Q: The target is an FH2 domain-containing protein from Meloidogyne.

Target sequence: MSFEDEQLSNQLEGWNALPAETLSKIKVIKSDAALLPTQKQELINALIDGLPDKAIDMIPDPPEFNKIPKELKECFKQIFRRKEKFSFKCMKADEMIYTLPDDQKAIFTAFKNSIIVFMGYT

Starting minibinder: MSLAEEILEELEEFLEENVTPEELKDRIFEFLSRVEDRFPERLEKKGRLSRNEQEFYELFKQLMYDKFLGAVRGDPRDRKKEEEYLKRFKKLV

Computed backbone of the complex, before any changes:
């Protein structure tokens, strides 16, 4: 396991729940210097959207989510379960976040940023 | 007329429309979808787009995202920011 793989695993340990084949393809995409960051994000998003199971549900909730109503967590996750462009998902997530109380905004913004980091550099 | 020039003309008309923030959100998704049909995105490899066309497309997506956030915040127009974007687009066509 490389130095960078170890650091990525520590920062994004919830994403290690993805199938090994999918993670391998994501690593190839992330290391491809010919791809723009937004191209990387959309390619990774397409891989995740193509999974037969609800891969995002296999990723642990952040600790801060234990204080969040279940319905609100599910609404946010449904945005990322849809089969659509990652940019559209991010726009819809930001729209939802804007409507929330300030303490909840911070929690969901942090979660969204973790998803964006996993999908590639921005 | 090039594809980027056609889209730039449509964008100038889009930015001048008087619409509510709610209408603007819907129109942004519609406009993005139309542009993506005309600027094919190759998810597994570089597309056939020239460097300028790729930069135009990335800049276009950036502007649409900024406009969407403005609409969400109830402040859908920022003339200075829009003019700055338009100058950048014109360098790419």
């Amino acid at each position: 396991m490389s130095f960078e793989d170890e650091q990525l695993s520590n920062q994004l340990e919830g994403w290690n729940a993805l199938p090994a084949e999918t993670l391998s393809k994501i690593k190839v995409i992330k290391s491809d210097a010919a791809l723009l960051p937004t191209q990387k994000q959309e390619l990774i998003n397409a891989l995740i959207d193509g999974l037969p199971d609800k891969a995002i549900d296999m990723i642990p909730d952040p600790p801060e989510f234990n204080k969040i109503p279940k319905e609100l967590k599910e609404c946010f996750k449904q945005i990322f379960r849809r089969k659509e462009k990652f940019s559209f998902k991010c726009m819809k997530a930001d729209e939802m976040i804007y409507t929330l109380p300030d303490d909840q905004k911070a929690i969901f913004t942090a979660f969204k940023n973790s998803i964006i980091v996993f999908m590639g550099y921005t | 007329m090039s594809l980027a020039e056609e889209i730039l003309e449509e964008l100038e008309e889009f930015l001048e429309e008087n619409v509510t923030p709610e209408e603007l959100k819907d129109r942004i998704f519609e406009f993005l979808s139309r542009v993506e049909d005309r600027f094919p995105e190759r998810l597994e490899k570089k597309g056939r787009l020239s460097r300028n066309e790729q930069e135009f497309y990335e800049l276009f997506k950036q502007l649409m995202y900024d406009k969407f956030l403005g609409a969400v915040r109830g402040d859908p127009r920022d003339r200075k920011k829009e003019e700055e974007y338009l100058k950048r687009f014109k360098k790419l066509v």

A: All effects on binding described here, like the structures behind them, are computed predictions rather than laboratory measurements.

Q: What does the replacement D66I do to the binder?

A: Asp66, in the binder's third helix, has no steady contact with the target. The mutant is predicted to bind far more weakly than the starting design. No reliable bound arrangement emerges, and the contacts do not explain why.

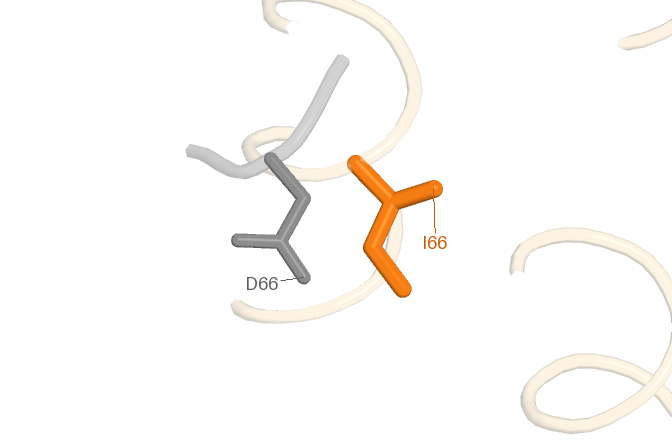
D66I is overlaid on the earlier pose, with the old side chain gray and the new one orange; target residues, blue elsewhere, are too distant to appear. Here and below, any dashes link polar atoms that lie close in one sampled model; some don't hold up in repeat predictions, and the text doesn't count them.

Q: What about F29L+P40A?

A: Both sit in the binder's second helix, where Phe29 rests against the target's Phe88, Met91 and Lys92, and Pro40 has no regular partner. Predicted affinity is about unchanged, so the starting design stays. Leu29 reaches only the target's Phe88, which binder Leu32 no longer touches. Meanwhile, Ala40 grazes the target's Gln39 and binder Tyr57 meets the target's Leu36, so gains may offset losses.

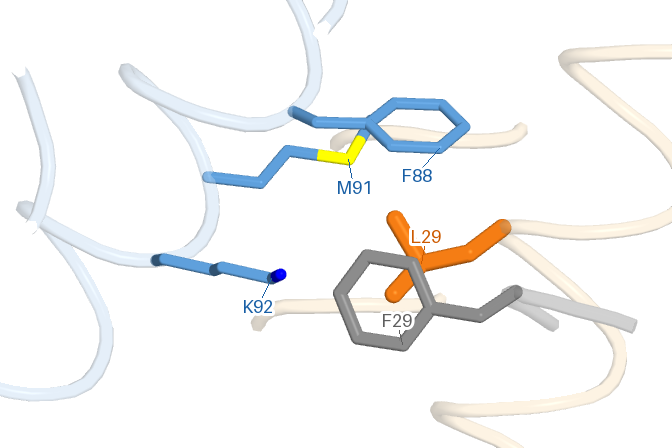
F29L is shown with target residues Phe88, Met91 and Lys92.

Q: And F29L alone?

A: This changes the same ring that lies against the target's Phe88, Met91 and Lys92, and it is expected to hurt. Leu29 keeps Phe88 and Met91 but loses Lys92, although binder Lys61 picks up the target's Thr38. Leucine probably covers this patch less fully, and the comparison suggests that P40A compensates.

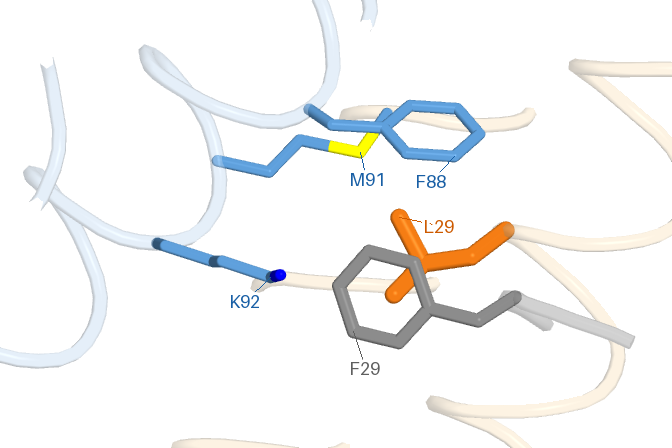
F29L appears beside the target's Phe88, Met91 and Lys92.

Q: How does V72M fare?

A: Val72, in the binder's third helix, sits against the target's Glu95 and Tyr98. Predicted affinity decreases. Met72 keeps both partners, but binder Leu32 loses the target's Met91. The longer side chain may shift how the helices sit without adding anything useful.

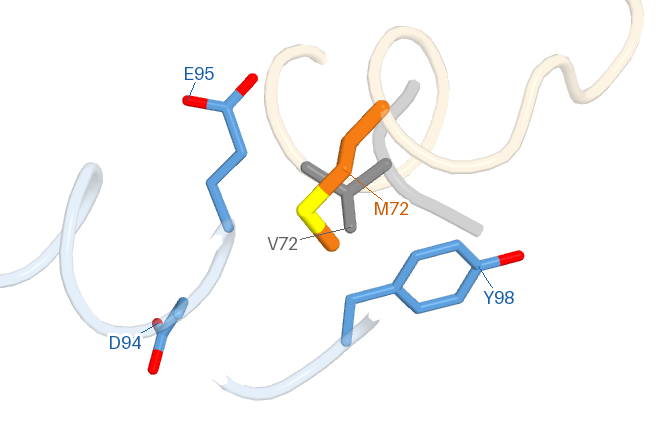
V72M is shown with the target's Asp94, Glu95 and Tyr98.

Q: What happens with L43Y+Y65W?

A: Leu43, in the binder's second helix, makes no lasting target contact. Tyr65, in the third, lies against the target's Met91 and hydrogen-bonds to its Asp94. The result is a large predicted loss, with no dependable placement of the binder. Tryptophan is bulkier and lacks tyrosine's hydroxyl, so it may fit poorly, but L43Y could also be responsible.

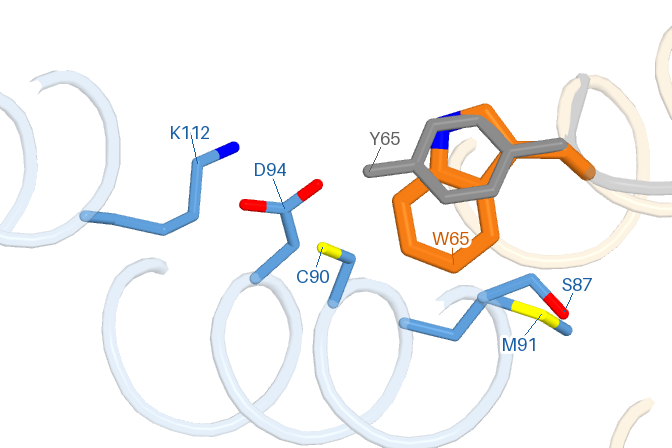
Y65W is overlaid on the earlier pose near target residues including Ser87, Met91 and Asp94.

Q: What about F29L+F68Y?

A: Binder Phe29 touches the target's Phe88, Met91 and Lys92, while Phe68, in the binder's third helix, touches the target's Met91 and Glu95. The pair is predicted to weaken binding. Leu29 retains only Phe88, Tyr68 keeps Met91 and hydrogen-bonds to Glu95, and binder Lys61 gains the target's Thr38. The new hydrogen bond apparently fails to make up for F29L, though the effect of F68Y alone is unknown.

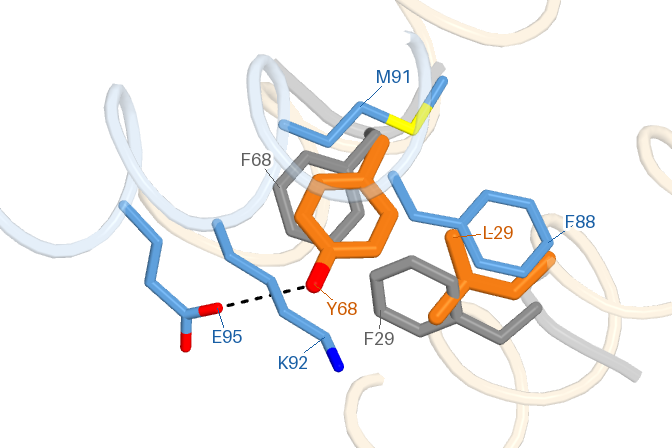
F29L+F68Y is shown with the target's Phe88, Met91, Lys92 and Glu95.

Q: And E44Q+F68L?

A: Glu44, in the binder's second helix, has no steady partner, whereas Phe68 leans on the target's Met91 and Glu95. Predicted affinity decreases sharply, and the complex cannot be modelled with confidence. Leucine may be too small to replace the ring over Met91, although this mutant does not separate the replacements.

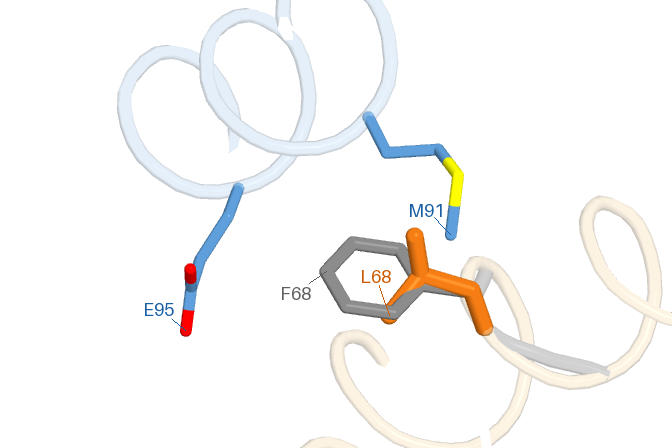
F68L is overlaid on the earlier pose beside the target's Met91 and Glu95.

Q: What does R38A+E55I do?

A: Neither Arg38, in the binder's second helix, nor Glu55, in its third, consistently touches the target. This mutant is predicted to bind more tightly and becomes the best design so far, so both replacements carry forward. The new side chains also lack steady contacts, but binder Glu58 and Lys61 now settle against the target's Thr38. The effect is probably indirect, perhaps through helix positioning, and cannot be assigned to either replacement.

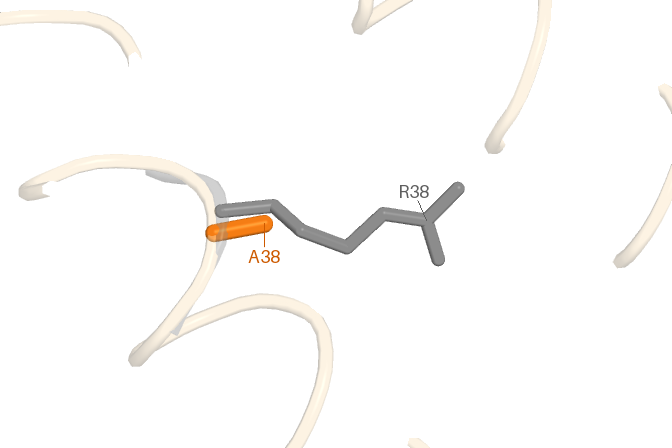
R38A is shown with the old binder overlaid on the new pose and no target residue near enough to draw.

Q: On that background, what about R48S+F68L?

A: Arg48, in a binder loop, forms a salt bridge with the target's Asp32 and touches its Ala34. Binder Phe68 still meets the target's Met91 and Glu95. The pair is expected to hurt badly, and it yields no trustworthy bound structure. Both mutants containing F68L fare this way, which points toward the ring, though losing the salt bridge may contribute.

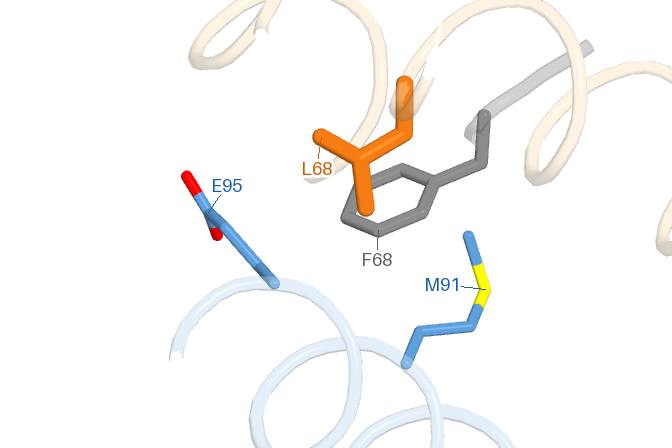
F68L appears with target residues Met91 and Glu95.

Q: How does L69M compare?

A: Leu69, in the binder's third helix, only brushes the target's Asp94. The replacement brings a predicted gain and joins the best design so far. Met69 packs against Asp94, although binder Lys61 stops packing against the target's Thr38. Methionine's flexible, unbranched chain probably reaches a surface that leucine barely can.

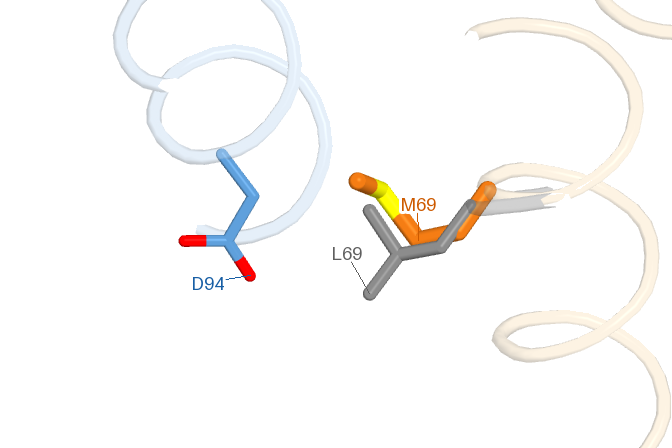
L69M is shown beside the target's Asp94.

Q: What about E36Q+Y65F?

A: Glu36, in the binder's second helix, touches the target's Lys85, hydrogen-bonds to its Ser87 and sits near its like-charged Glu42. Binder Tyr65 now lies against the target's Met91 and Asp94, hydrogen-bonding to the latter. The mutant is predicted to bind much more weakly, and its placement is uncertain. Phenylalanine lacks the hydroxyl that bonds to Asp94, a plausible cause, but this pair alone cannot exclude E36Q.

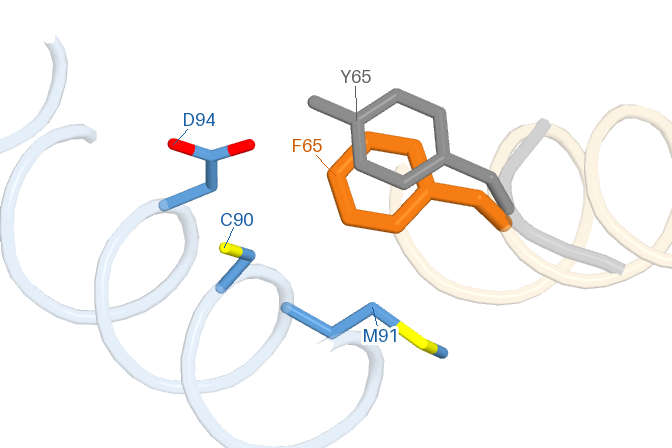
Y65F is overlaid on the earlier pose with the target's Cys90, Met91 and Asp94.

Q: And Y65L by itself?

A: This replaces the same tyrosine, with its hold on the target's Met91 and Asp94. The predicted loss is large, and no convincing complex forms in the model. Here the effect belongs to position 65 alone, probably because leucine supplies neither the broad ring nor the hydrogen bond.

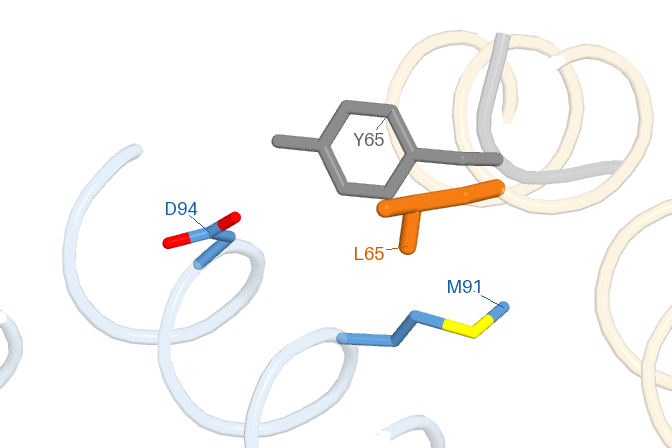
Y65L is overlaid on the earlier pose next to the target's Met91 and Asp94.

Q: What happens with R48W+M69N?

A: In the best design so far, loop residue Arg48 touches the target's Ala34, and Met69 touches the target's Asp94. Together these replacements are predicted to weaken binding greatly. Trp48 keeps Ala34, but Asn69 has no steady partner. Binder Tyr65 loses both its packing and its hydrogen bond with Asp94, and binder Lys61 loses its hydrogen bond to the target's Thr38. The short, polar asparagine may unsettle the area around Asp94, though R48W could share the blame.

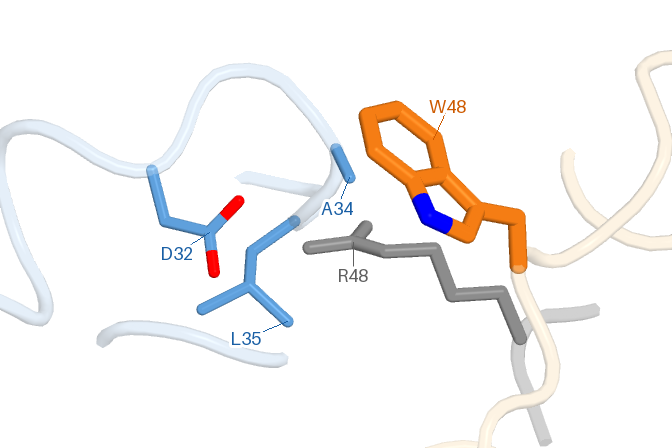
R48W is shown with the target's Asp32, Ala34 and Leu35.

Q: How about L32R+K45H?

A: Both are in the binder's second helix, where Leu32 nestles against the target's Phe88 and Met91 and Lys45 has no regular contact. Predicted affinity decreases. Arg32 only skims the target's Ser87 and Met91, and His45 finds no steady partner, although binder Tyr57 gains the target's Leu36. A charged side chain probably suits this hydrophobic patch poorly, but its effect is not isolated.

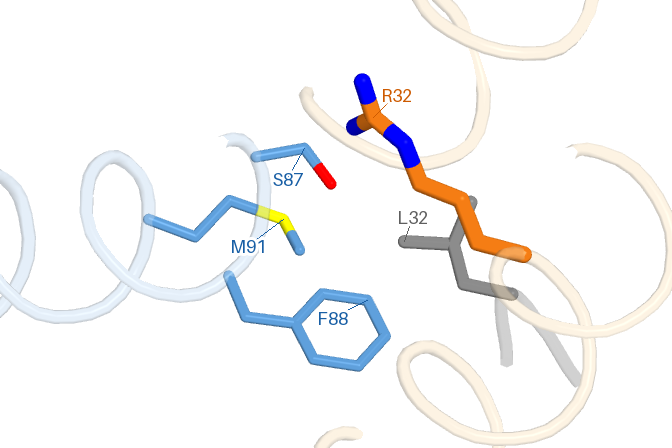
L32R appears beside the target's Ser87, Phe88 and Met91.

Q: What does E36D+R73I do?

A: Binder Glu36 contacts the target's Lys85 and Ser87, close to its Glu42. Arg73, in the binder's third helix, rests on the target's Tyr98. Predicted binding stays about level, so neither replacement is kept. Asp36 retains Lys85 and escapes Glu42 but loses the Ser87 hydrogen bond, while binder Asp37 loses its salt bridge to Lys85. Ile73 still touches Tyr98. Reduced repulsion may balance the lost polar contacts.

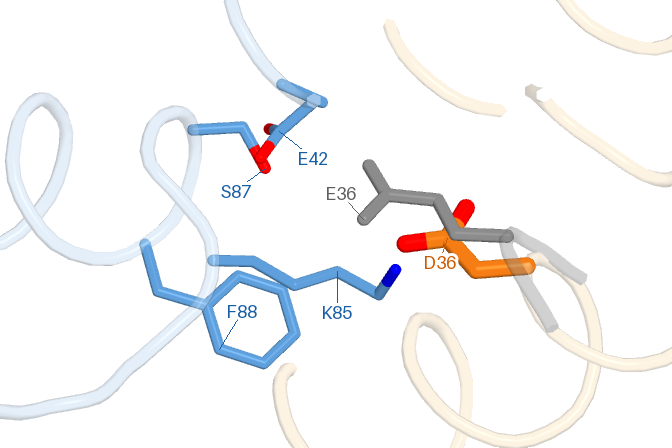
E36D is shown with the target's Glu42, Lys85, Ser87 and Phe88.

Q: And E36Q alone?

A: Again this is the glutamate that meets the target's Lys85 and Ser87 near its Glu42. Predicted affinity hardly moves, and Glu36 stays. Gln36 preserves both contacts while removing the like charge, so that repulsion seems to cost little. This also implicates Y65F in the large predicted loss from E36Q+Y65F.

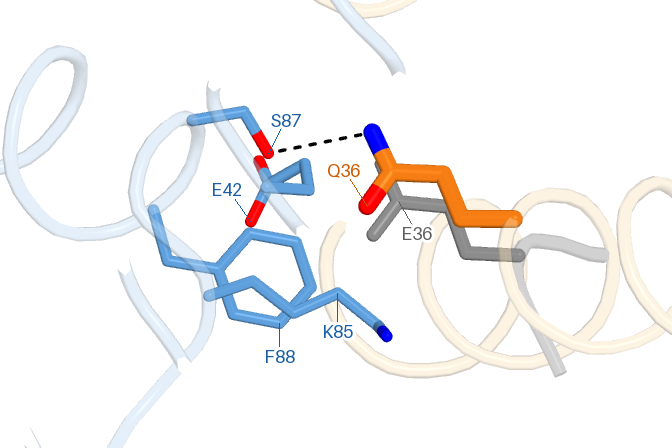
E36Q appears among target residues Glu42, Lys85, Ser87 and Phe88.

Q: What does F29L+P40A do with R38A+E55I+L69M in place?

A: As before, binder Phe29 lies against the target's Phe88, Met91 and Lys92, and Pro40 has no steady partner. This time the pair is predicted to strengthen binding, and it is kept. Leu29 touches only Phe88, which binder Leu32 releases, and Ala40 makes no lasting contact. Binder Ser33, Tyr57 and Lys61 gain packing against the target's Lys85, Leu36 and Thr38, respectively. Removing a proline may let the second helix settle differently. Since the same pair is neutral in the starting design, its benefit appears to depend on the earlier replacements.

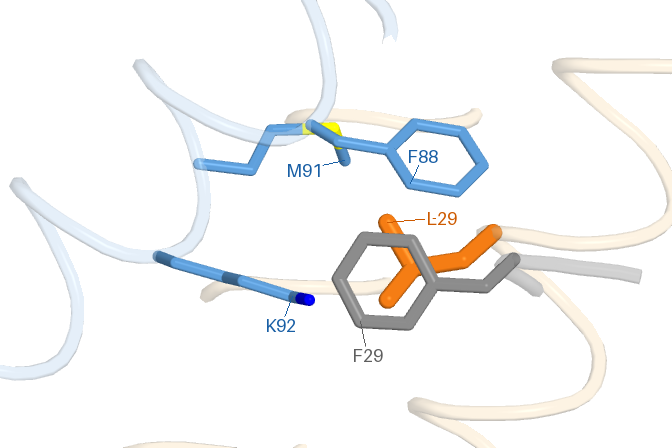
F29L is drawn with the target's Phe88, Met91 and Lys92.

Q: Which design is best overall?

A: The one carrying F29L+R38A+P40A+E55I+L69M. It is predicted to bind far more tightly than the start, with a confidently modelled interface.

Final sequence: MSLAEEILEELEEFLEENVTPEELKDRILEFLSRVEDAFAERLEKKGRLSRNEQIFYELFKQLMYDKFMGAVRGDPRDRKKEEEYLKRFKKLV

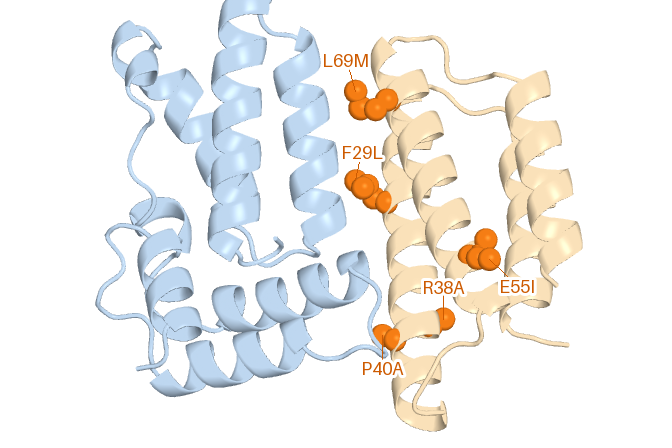
The whole final complex shows the target in pale blue and the binder in pale orange, with side chains that differ from the start as orange spheres.

Q: What does this target want from a binder?

A: The predictions favor two binder helices covering the target helix that bears Phe88, Met91, Asp94, Glu95 and Tyr98. The clearest preference is binder Tyr65, with its ring on Met91 and its hydrogen bond to Asp94. Around it, they favor phenylalanine at binder position 68, flexible methionine at 69, compact valine at 72 and probably a hydrophobic residue at 32. Leucine at 29 is favored only alongside Ala40 and the other retained replacements.

At the edges, binder Lys25 and Asp37 form salt bridges with the target's Glu95 and Lys85, while binder Gln54, Tyr57, Glu58 and Lys61 cover the target's Leu36, Thr38 and Gln39, though none of these binder positions is varied. Binder positions 36 and 73 appear tolerant, and positions without steady contacts can still matter.

The predictions argue against replacing binder Tyr65, lengthening Val72 to methionine or changing Asp66 to isoleucine. Less certainly, because the evidence comes from paired replacements, they also discourage leucine at 68, asparagine at 69 and arginine at 32.